# Substitutions in a nanobody against a phage major capsid protein

Target, a phage major capsid protein from Lachnospiraceae (possibly a single domain): MSTVLELMEKRKKAWETAKAFLDSRRGSDGLISAEDNATYERMEADVVALGKEIERLQRQAAIDAELTKATSEPIKDKPGMKPGDNAHVW

Starting nanobody, numbered sequentially along the chain: EVKLVESGGGLVQPGGSLRLSCAASGSISEFYFLGWYRQTPGKQRDLVADINIAGSTNYGDSVKGRFTISRDNTKNTVYLQMNSLKPEDTAVYYCYGLDFNGREYWGQGTQVTVSS

Computed backbone of the complex, before any changes:
């Protein structure tokens, strides 16, 4: 199981826990106390932080894939030139 | 039916250290948050520290840099290392847990007194 999959599972579990907490704490008016809201917000912050890390790892994997592909293909005049760039030497 | 049981409280001089332990009767892996709150008479319980399922820690402002929370899943125990203790740290310290169903659990409390 990859690190990304593990983080996705933790993020899902964090969100499910946050929702369960809110549901258990809502009063008949649909509101929660300030103390319960602070607890909820800590869980929500965890969900956001896990999401950011997942996105970072996904970007890293995409960059790694691009660099591996570029290494295995014929190299143009300069490393890193993109398709469609002018064939220009500075 | 999970129970949280604190130990390690006591009397200590200013500048001293204590280590609190909280043992769970079940598995601490069933908790989203595990941590510590403290309370002085007539005041609300204040967050001291907690640790979540990802190992991320959170500390109250007044204890940052002095207290360290940790967990040992094999011993079903969460620890609070308290260093550089001050008279303001005098309180009853409660172990706290929030499980994956959103239920909160509280220990019985252990007294920490910081006085010369």
């Amino acid at each position: 199981m990859s690190t990304v999959l593990e983080l996705m599972e933790k993020r899902k579990k964090a969100w499910e826990t946050a929702k369960a907490f809110l549901d258990s704490r809502r009063g008949s008016d649909g509101l929660i106390s300030a103390e319960d809201n602070a607890t909820y917000e800590r869980m929500e912050a965890d969900v956001v932080a896990l999401g950011k890390e997942i996105e970072r790892l996904q970007r890293q994997a995409a960059i790694d894939a691009e660099l591996t592909k570029a290494t295995s293909e014929p190299i143009k005049d300069k490393p890193g030139m993109k398709p469609g760039d002018n064939a220009h030497v500075w | 039916e999970v129970k949280l049981v604190e130990s390690g409280g006591g009397l200590v001089q200013p500048g001293g250290s204590l280590r609190l332990s909280c043992a769970a009767s079940g598995s601490i892996s069933e908790f989203y948050f595990l941590g510590w709150y403290r309370q002085t008479p007539g005041k609300q319980r204040d967050l001291v520290a907690d640790i979540n399922i990802a190992g991320s820690t959170n500390y109250g402002d007044s204890v940052k840099g002095r207290f360290t929370i940790s967990r040992d899943n094999t011993k079903n125990t969460v620890y609070l290392q308290m260093n550089s203790l001050k008279p303001e740290d005098t309180a009853v310290y409660y172990c706290y847990g929030l499980d994956f169903n959103g239920r909160e659990y509280w220990g019985q409390g252990t007294q920490v007194t910081v006085s010369s």

All structures and outcomes here were predicted by computer rather than measured.

## Step 1: Y32W and L98P

Predicted binding under Y32W and L98P was severely impaired. In the starting design, Y32 in CDR1 lay against target A14, T17, M43 and D46 and hydrogen-bonded to D46, while L98 in CDR3 covered target F21 and M43. The variant could not be placed reliably. Tryptophan lacks tyrosine's hydroxyl and proline constrains the backbone, so either could have been responsible.

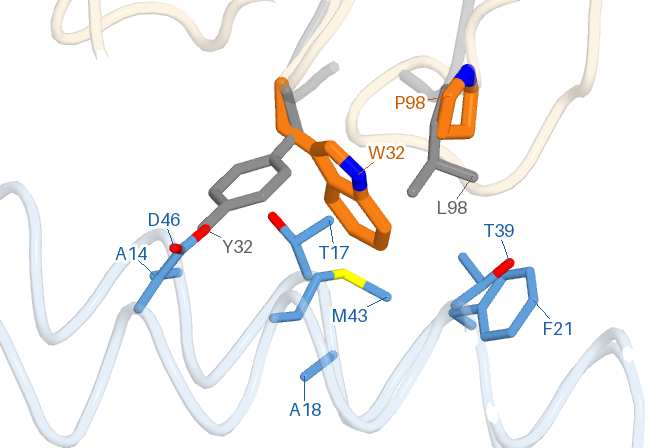
Y32W and L98P overlaid on the earlier pose, with old side chains gray, new ones orange and target residues, including F21, M43 and D46, blue. Dashes in these pictures mark polar contacts in a single prediction; the text follows the consensus of the predictions, so the two can differ.

## Step 2: Y32R

Taken alone, Y32R was predicted to bind far less tightly than the running best, still the starting design. No convincing complex emerged. Arginine could in principle pair with target D46, but its flexible, charged chain probably could not replace a ring resting against target A14, T17 and M43.

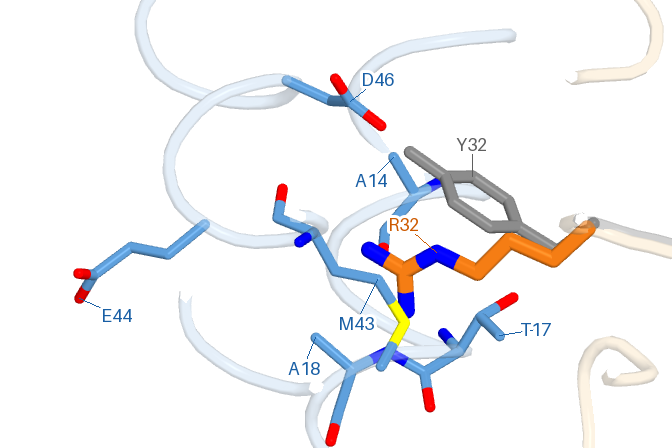
Y32R overlaid on the earlier pose, near target A14, T17, M43 and D46.

## Step 3: D50G

When D50G went into the binder, predicted affinity fell sharply. D50 in CDR2 had formed a salt bridge with target R42. Glycine removed that negative charge, a likely reason the variant found no dependable binding position.

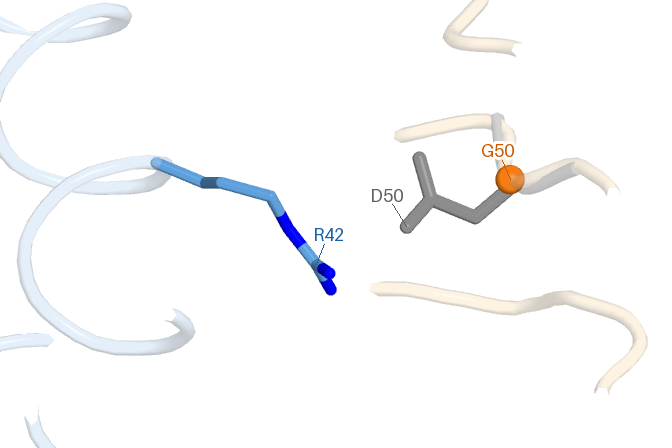
D50G overlaid on the earlier pose, beside target R42.

## Step 4: D99E

All told, the D99E variant was predicted to bind more weakly. D99 in CDR3 had only grazed target T17, and glutamate kept its charge, yet the complex became uncertain. The contacts did not explain the loss.

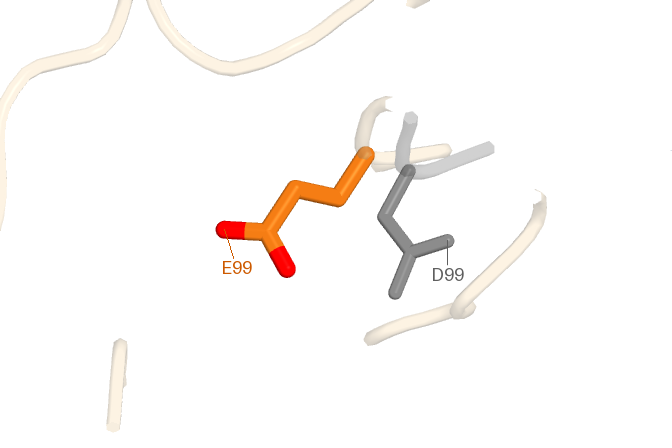
D99E, with no target residue close enough to draw.

## Step 5: Y96T and D99L

Modelled binding under Y96T and D99L was greatly impaired. These CDR3 residues had merely brushed target T39 and T17, respectively, but the variant had no reliable placement. One or both may have supported the loop's shape.

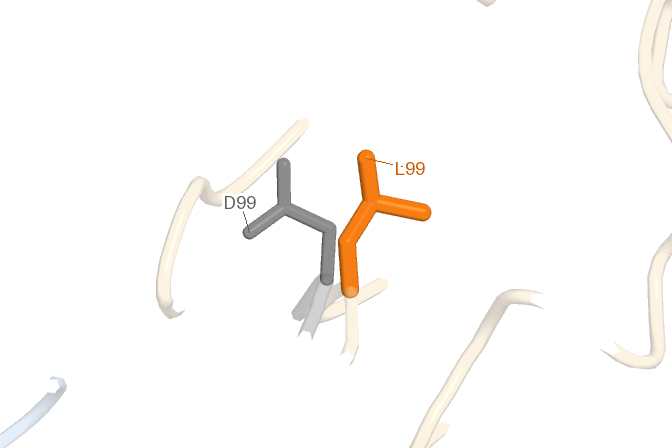
D99L, with no target residue within drawing range.

## Step 6: Y96I

By itself, Y96I was expected to bind less tightly than the running best. Isoleucine lost tyrosine's faint touch on target T39. Elsewhere, binder F33 left target R42 and M43, and binder E104 stopped resting against target F21. New contacts from binder I53, N58 and F100 to target K10, R42 and T17, respectively, apparently did not compensate. The tyrosine may have helped position neighbouring side chains.

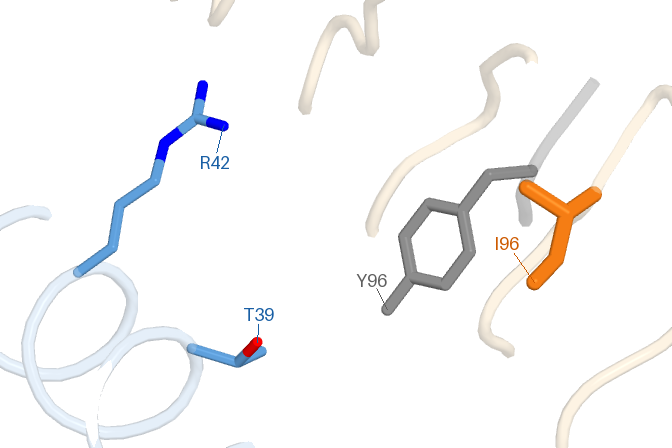
Y96I beside target T39 and R42.

## Step 7: F33V

With F33V in the binder, computed affinity dropped steeply. F33 in CDR1 had pressed against target R42 and M43. The variant's position was unresolved, but valine was probably too short to fill the ring's space.

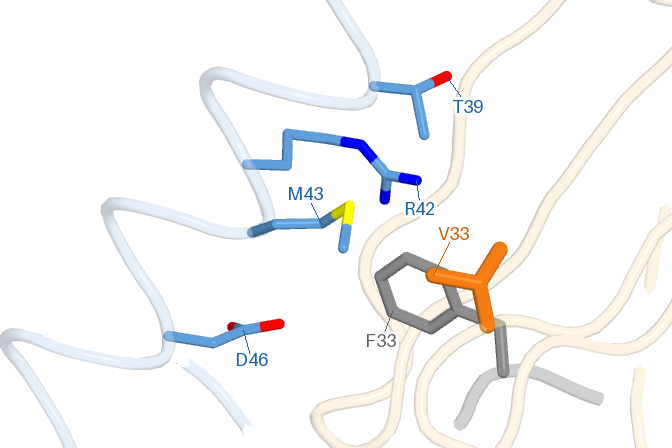
F33V among target T39, R42, M43 and D46.

## Step 8: D50A

Overall, the D50A variant was predicted to bind much more weakly. Like glycine, alanine could not form the salt bridge to target R42 and gave no trustworthy complex. This pointed to the missing carboxylate, rather than glycine's flexibility, as the shared problem.

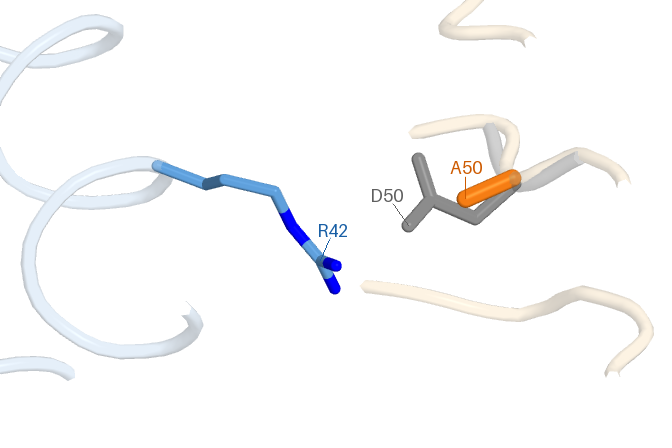
D50A overlaid on the earlier pose, beside target R42.

## Step 9: F33N and E104R

Predicted binding under F33N and E104R was impaired, and the arrangement became uncertain. Asparagine removed the ring that met target R42 and M43. E104 in CDR3 had touched target F21 and formed a salt bridge with target R25, despite lying near the target's acidic D36. Arginine might suit D36 but repel R25. The two effects could not be separated.

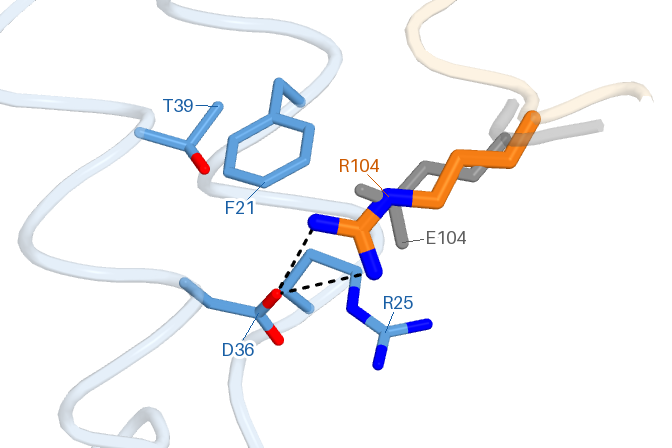
E104R near target F21, R25, D36 and T39.

## Step 10: E30N

Taken alone, E30N was predicted to bind about as tightly as the running best. Neither residue at this CDR1 position made a lasting target contact, and a new contact between binder I53 and target K10 brought no evident benefit. The starting design was kept.

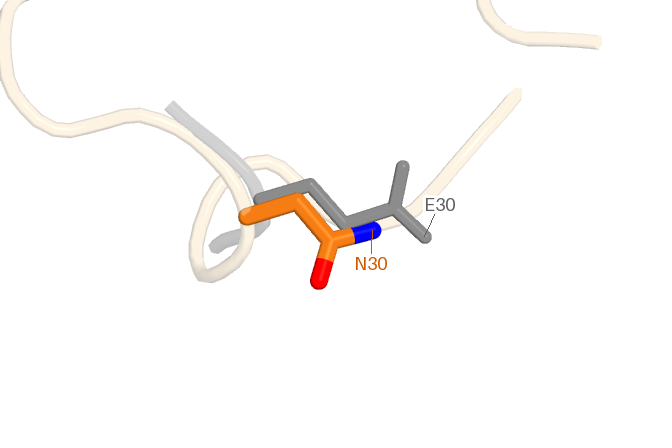
E30N, with no target residue near enough to show.

## Step 11: E30D and G102A

When E30D and G102A went in together, predicted affinity rose, and the variant became the running best. Position 30 still had no stable target contact. In CDR3, G102 had skimmed target A20, F21 and S24, whereas alanine settled against A20 and F21.

Elsewhere, binder I53 met target K10 and binder N58 met target R42. Binder L98 lost target M43, and binder E104 drew away from target F21 and the like-charged D36. Alanine's added methyl group on a nonpolar patch was a plausible explanation, but neither substitution was tested alone.

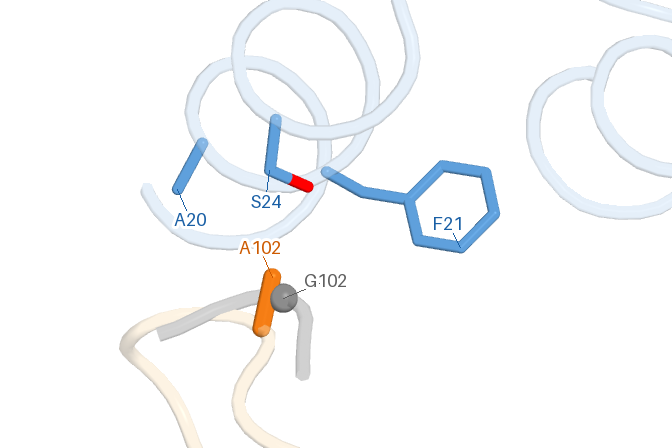
G102A beside target A20, F21 and S24.

## Step 12: Y32R

All told, Y32R was predicted to bind far more weakly than the new running best. As before, removing the tyrosine that contacted target A14, T17, M43 and D46 left no credible complex. The previous gain had apparently not made this ring dispensable.

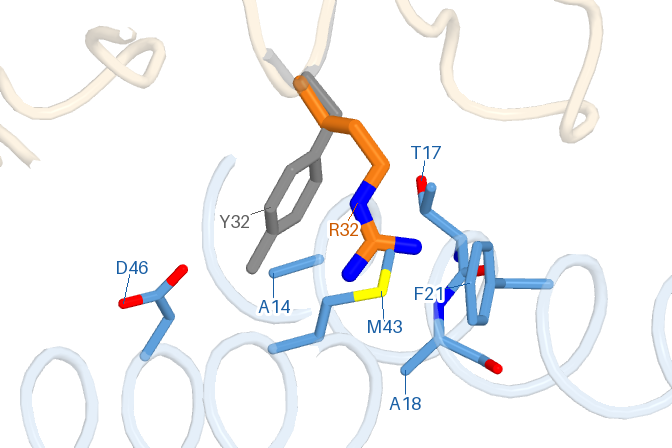
Y32R overlaid on the earlier pose, among target A14, T17, F21, M43 and D46.

## Step 13: N101L

Modelled binding under N101L was preserved, and the substitution was not carried forward. Both residues at this CDR3 position only grazed target A20, so the extra hydrophobic surface probably had little to bury itself against.

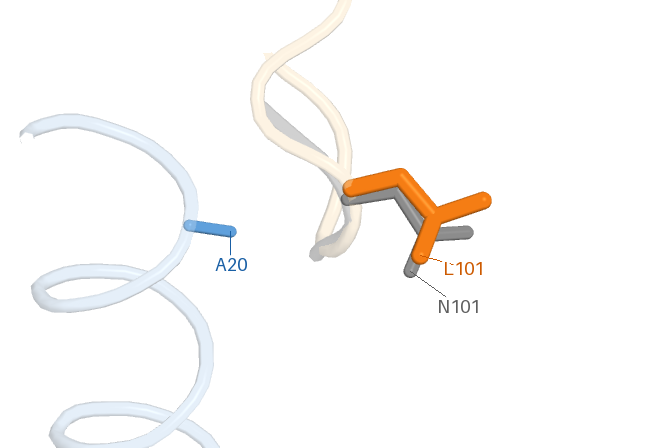
N101L beside target A20.

## Step 14: A102S

On its own, A102S was predicted to bind far less tightly than the running best. Serine still lay against target A20 and F21, and even added hydrogen bonds to the backbone of target T17 and F21. The contacts alone did not explain this. Possibly, stripping water from a hydroxyl in this snug, nonpolar spot cost more than the bonds repaid.

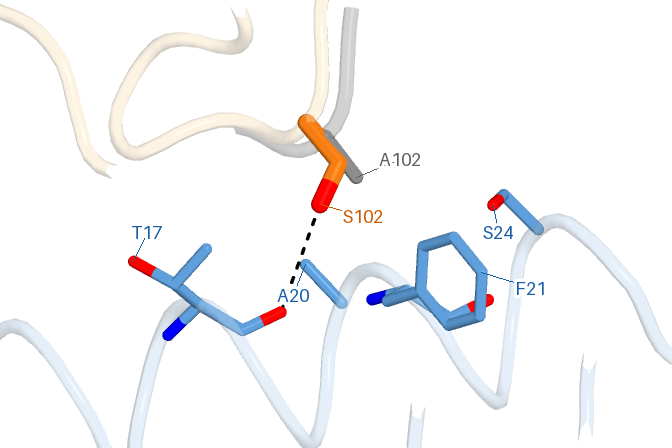
A102S among target T17, A20, F21 and S24.

## Step 15: A54V

Once A54V entered the binder, computed affinity rose, giving a new running best. A54 in CDR2 had scarcely reached target L50, while valine rested firmly against it. Binder F100 also gained packing against target T17. A larger nonpolar side chain likely closed a gap beside the leucine.

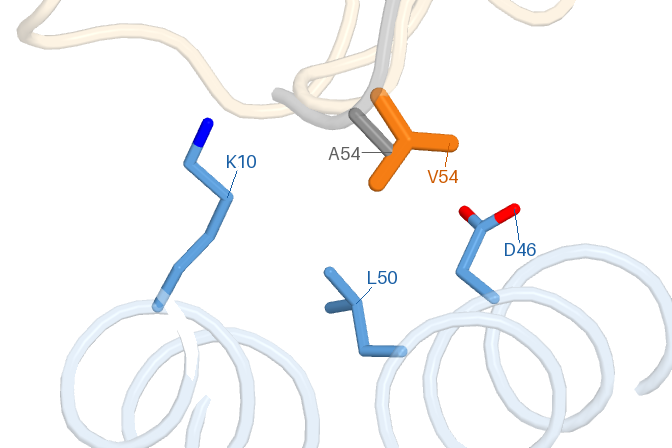
A54V near target K10, D46 and L50.

## Step 16: I53F

Overall, the I53F variant was predicted to bind more strongly and became the running best. I53 in CDR2 had contacted target K10 and A14, whereas phenylalanine spanned target A14 and L50. Binder V54 gave up its packing against L50, as did binder F100 against target T17. The broad ring may have covered this hydrophobic patch well enough to outweigh those losses.

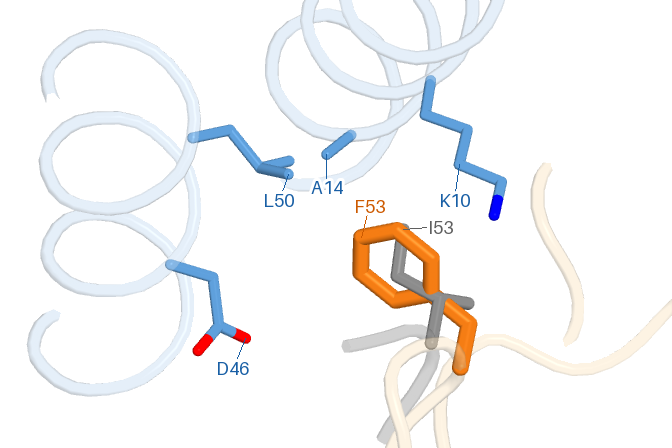
I53F among target K10, A14, D46 and L50.

## Step 17: N58Y

Predicted binding under N58Y was essentially unchanged, so N58 stayed. Both residues at this CDR2 position leaned on target R42, and the larger ring found no additional partner.

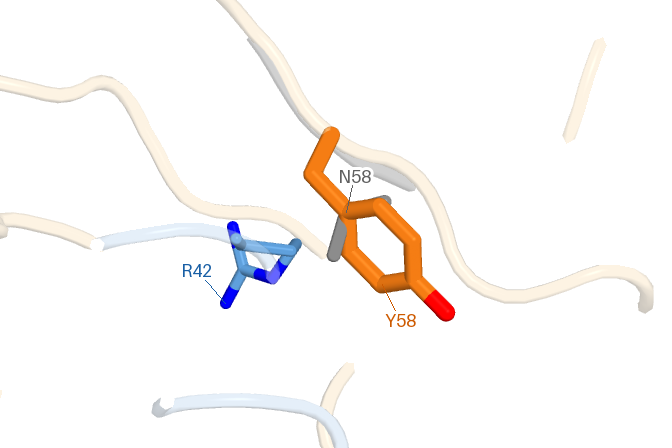
N58Y beside target R42.

## Step 18: N101R

Taken alone, N101R was expected to bind about as tightly as the running best and was not kept. Arginine, like asparagine, only brushed target A20, while binder F53 traded target L50 for K10. Together with N101L, this suggested a tolerant position at the interface's edge.

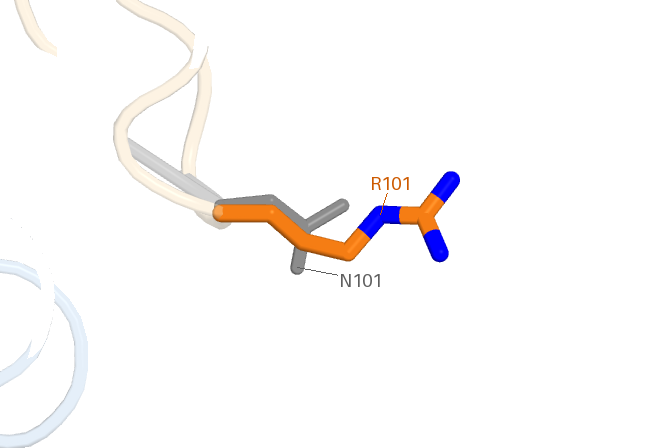
N101R, with no target residue close enough to draw.

## Step 19: Y32S and F53N

When Y32S and F53N were put into the binder, predicted affinity fell drastically, with no reliable binding geometry. Y32 had nestled against target A14, T17, M43 and D46, hydrogen-bonding to D46 and the M43 backbone, while F53 had covered target A14 and L50. Small polar residues probably left these surfaces uncovered, though each substitution's share was unknown.

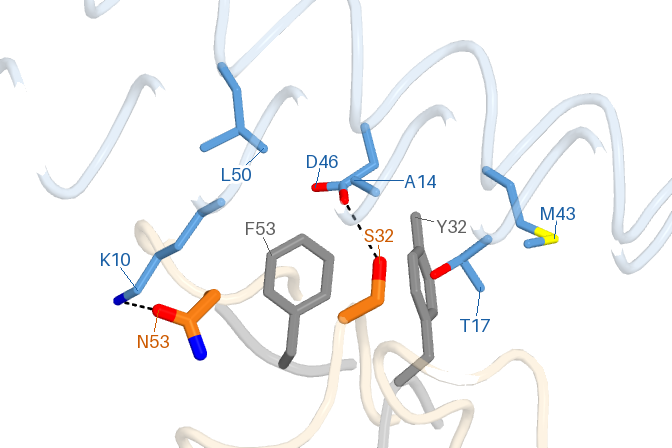
Y32S and F53N overlaid on the earlier pose, near target A14, T17, M43, D46 and L50.

## What the target wanted from a binder

The overall best design came from step 16 and carried E30D, I53F, A54V and G102A. It was predicted to bind far better than the start, with a confidently modelled interface.

Final sequence: EVKLVESGGGLVQPGGSLRLSCAASGSISDFYFLGWYRQTPGKQRDLVADINFVGSTNYGDSVKGRFTISRDNTKNTVYLQMNSLKPEDTAVYYCYGLDFNAREYWGQGTQVTVSS

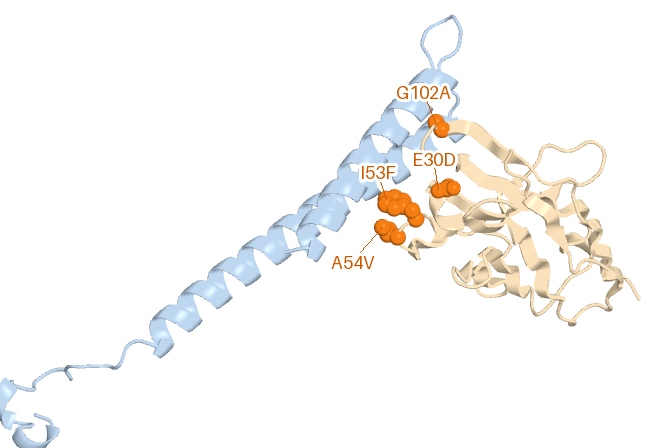
The final complex, with the target pale blue, the binder pale orange and side chains that differ from the start as orange spheres.

The predictions favored aromatic rings against the target's helices: binder Y32 between target A14, T17, M43 and D46, binder F33 against target T39, R42 and M43, and binder F53 across target A14 and L50. They also favored an acid at binder position 50, paired with target R42. Further polar links joined binder N52 to target D46 and binder E104 to target R25, though neither was tested alone.

In CDR3, the favored design placed nonpolar L98 and A102 against target F21 and F100 against target K13, with a backbone hydrogen bond from F100 to target T17. Binder positions 30, 58 and 101 tolerated the replacements tried.

The predictions argued against arginine at binder position 32, shrinking F33, removing the charge of D50 or adding a hydroxyl at position 102. They also favored keeping binder Y96 and D99, even though both hardly reached the target.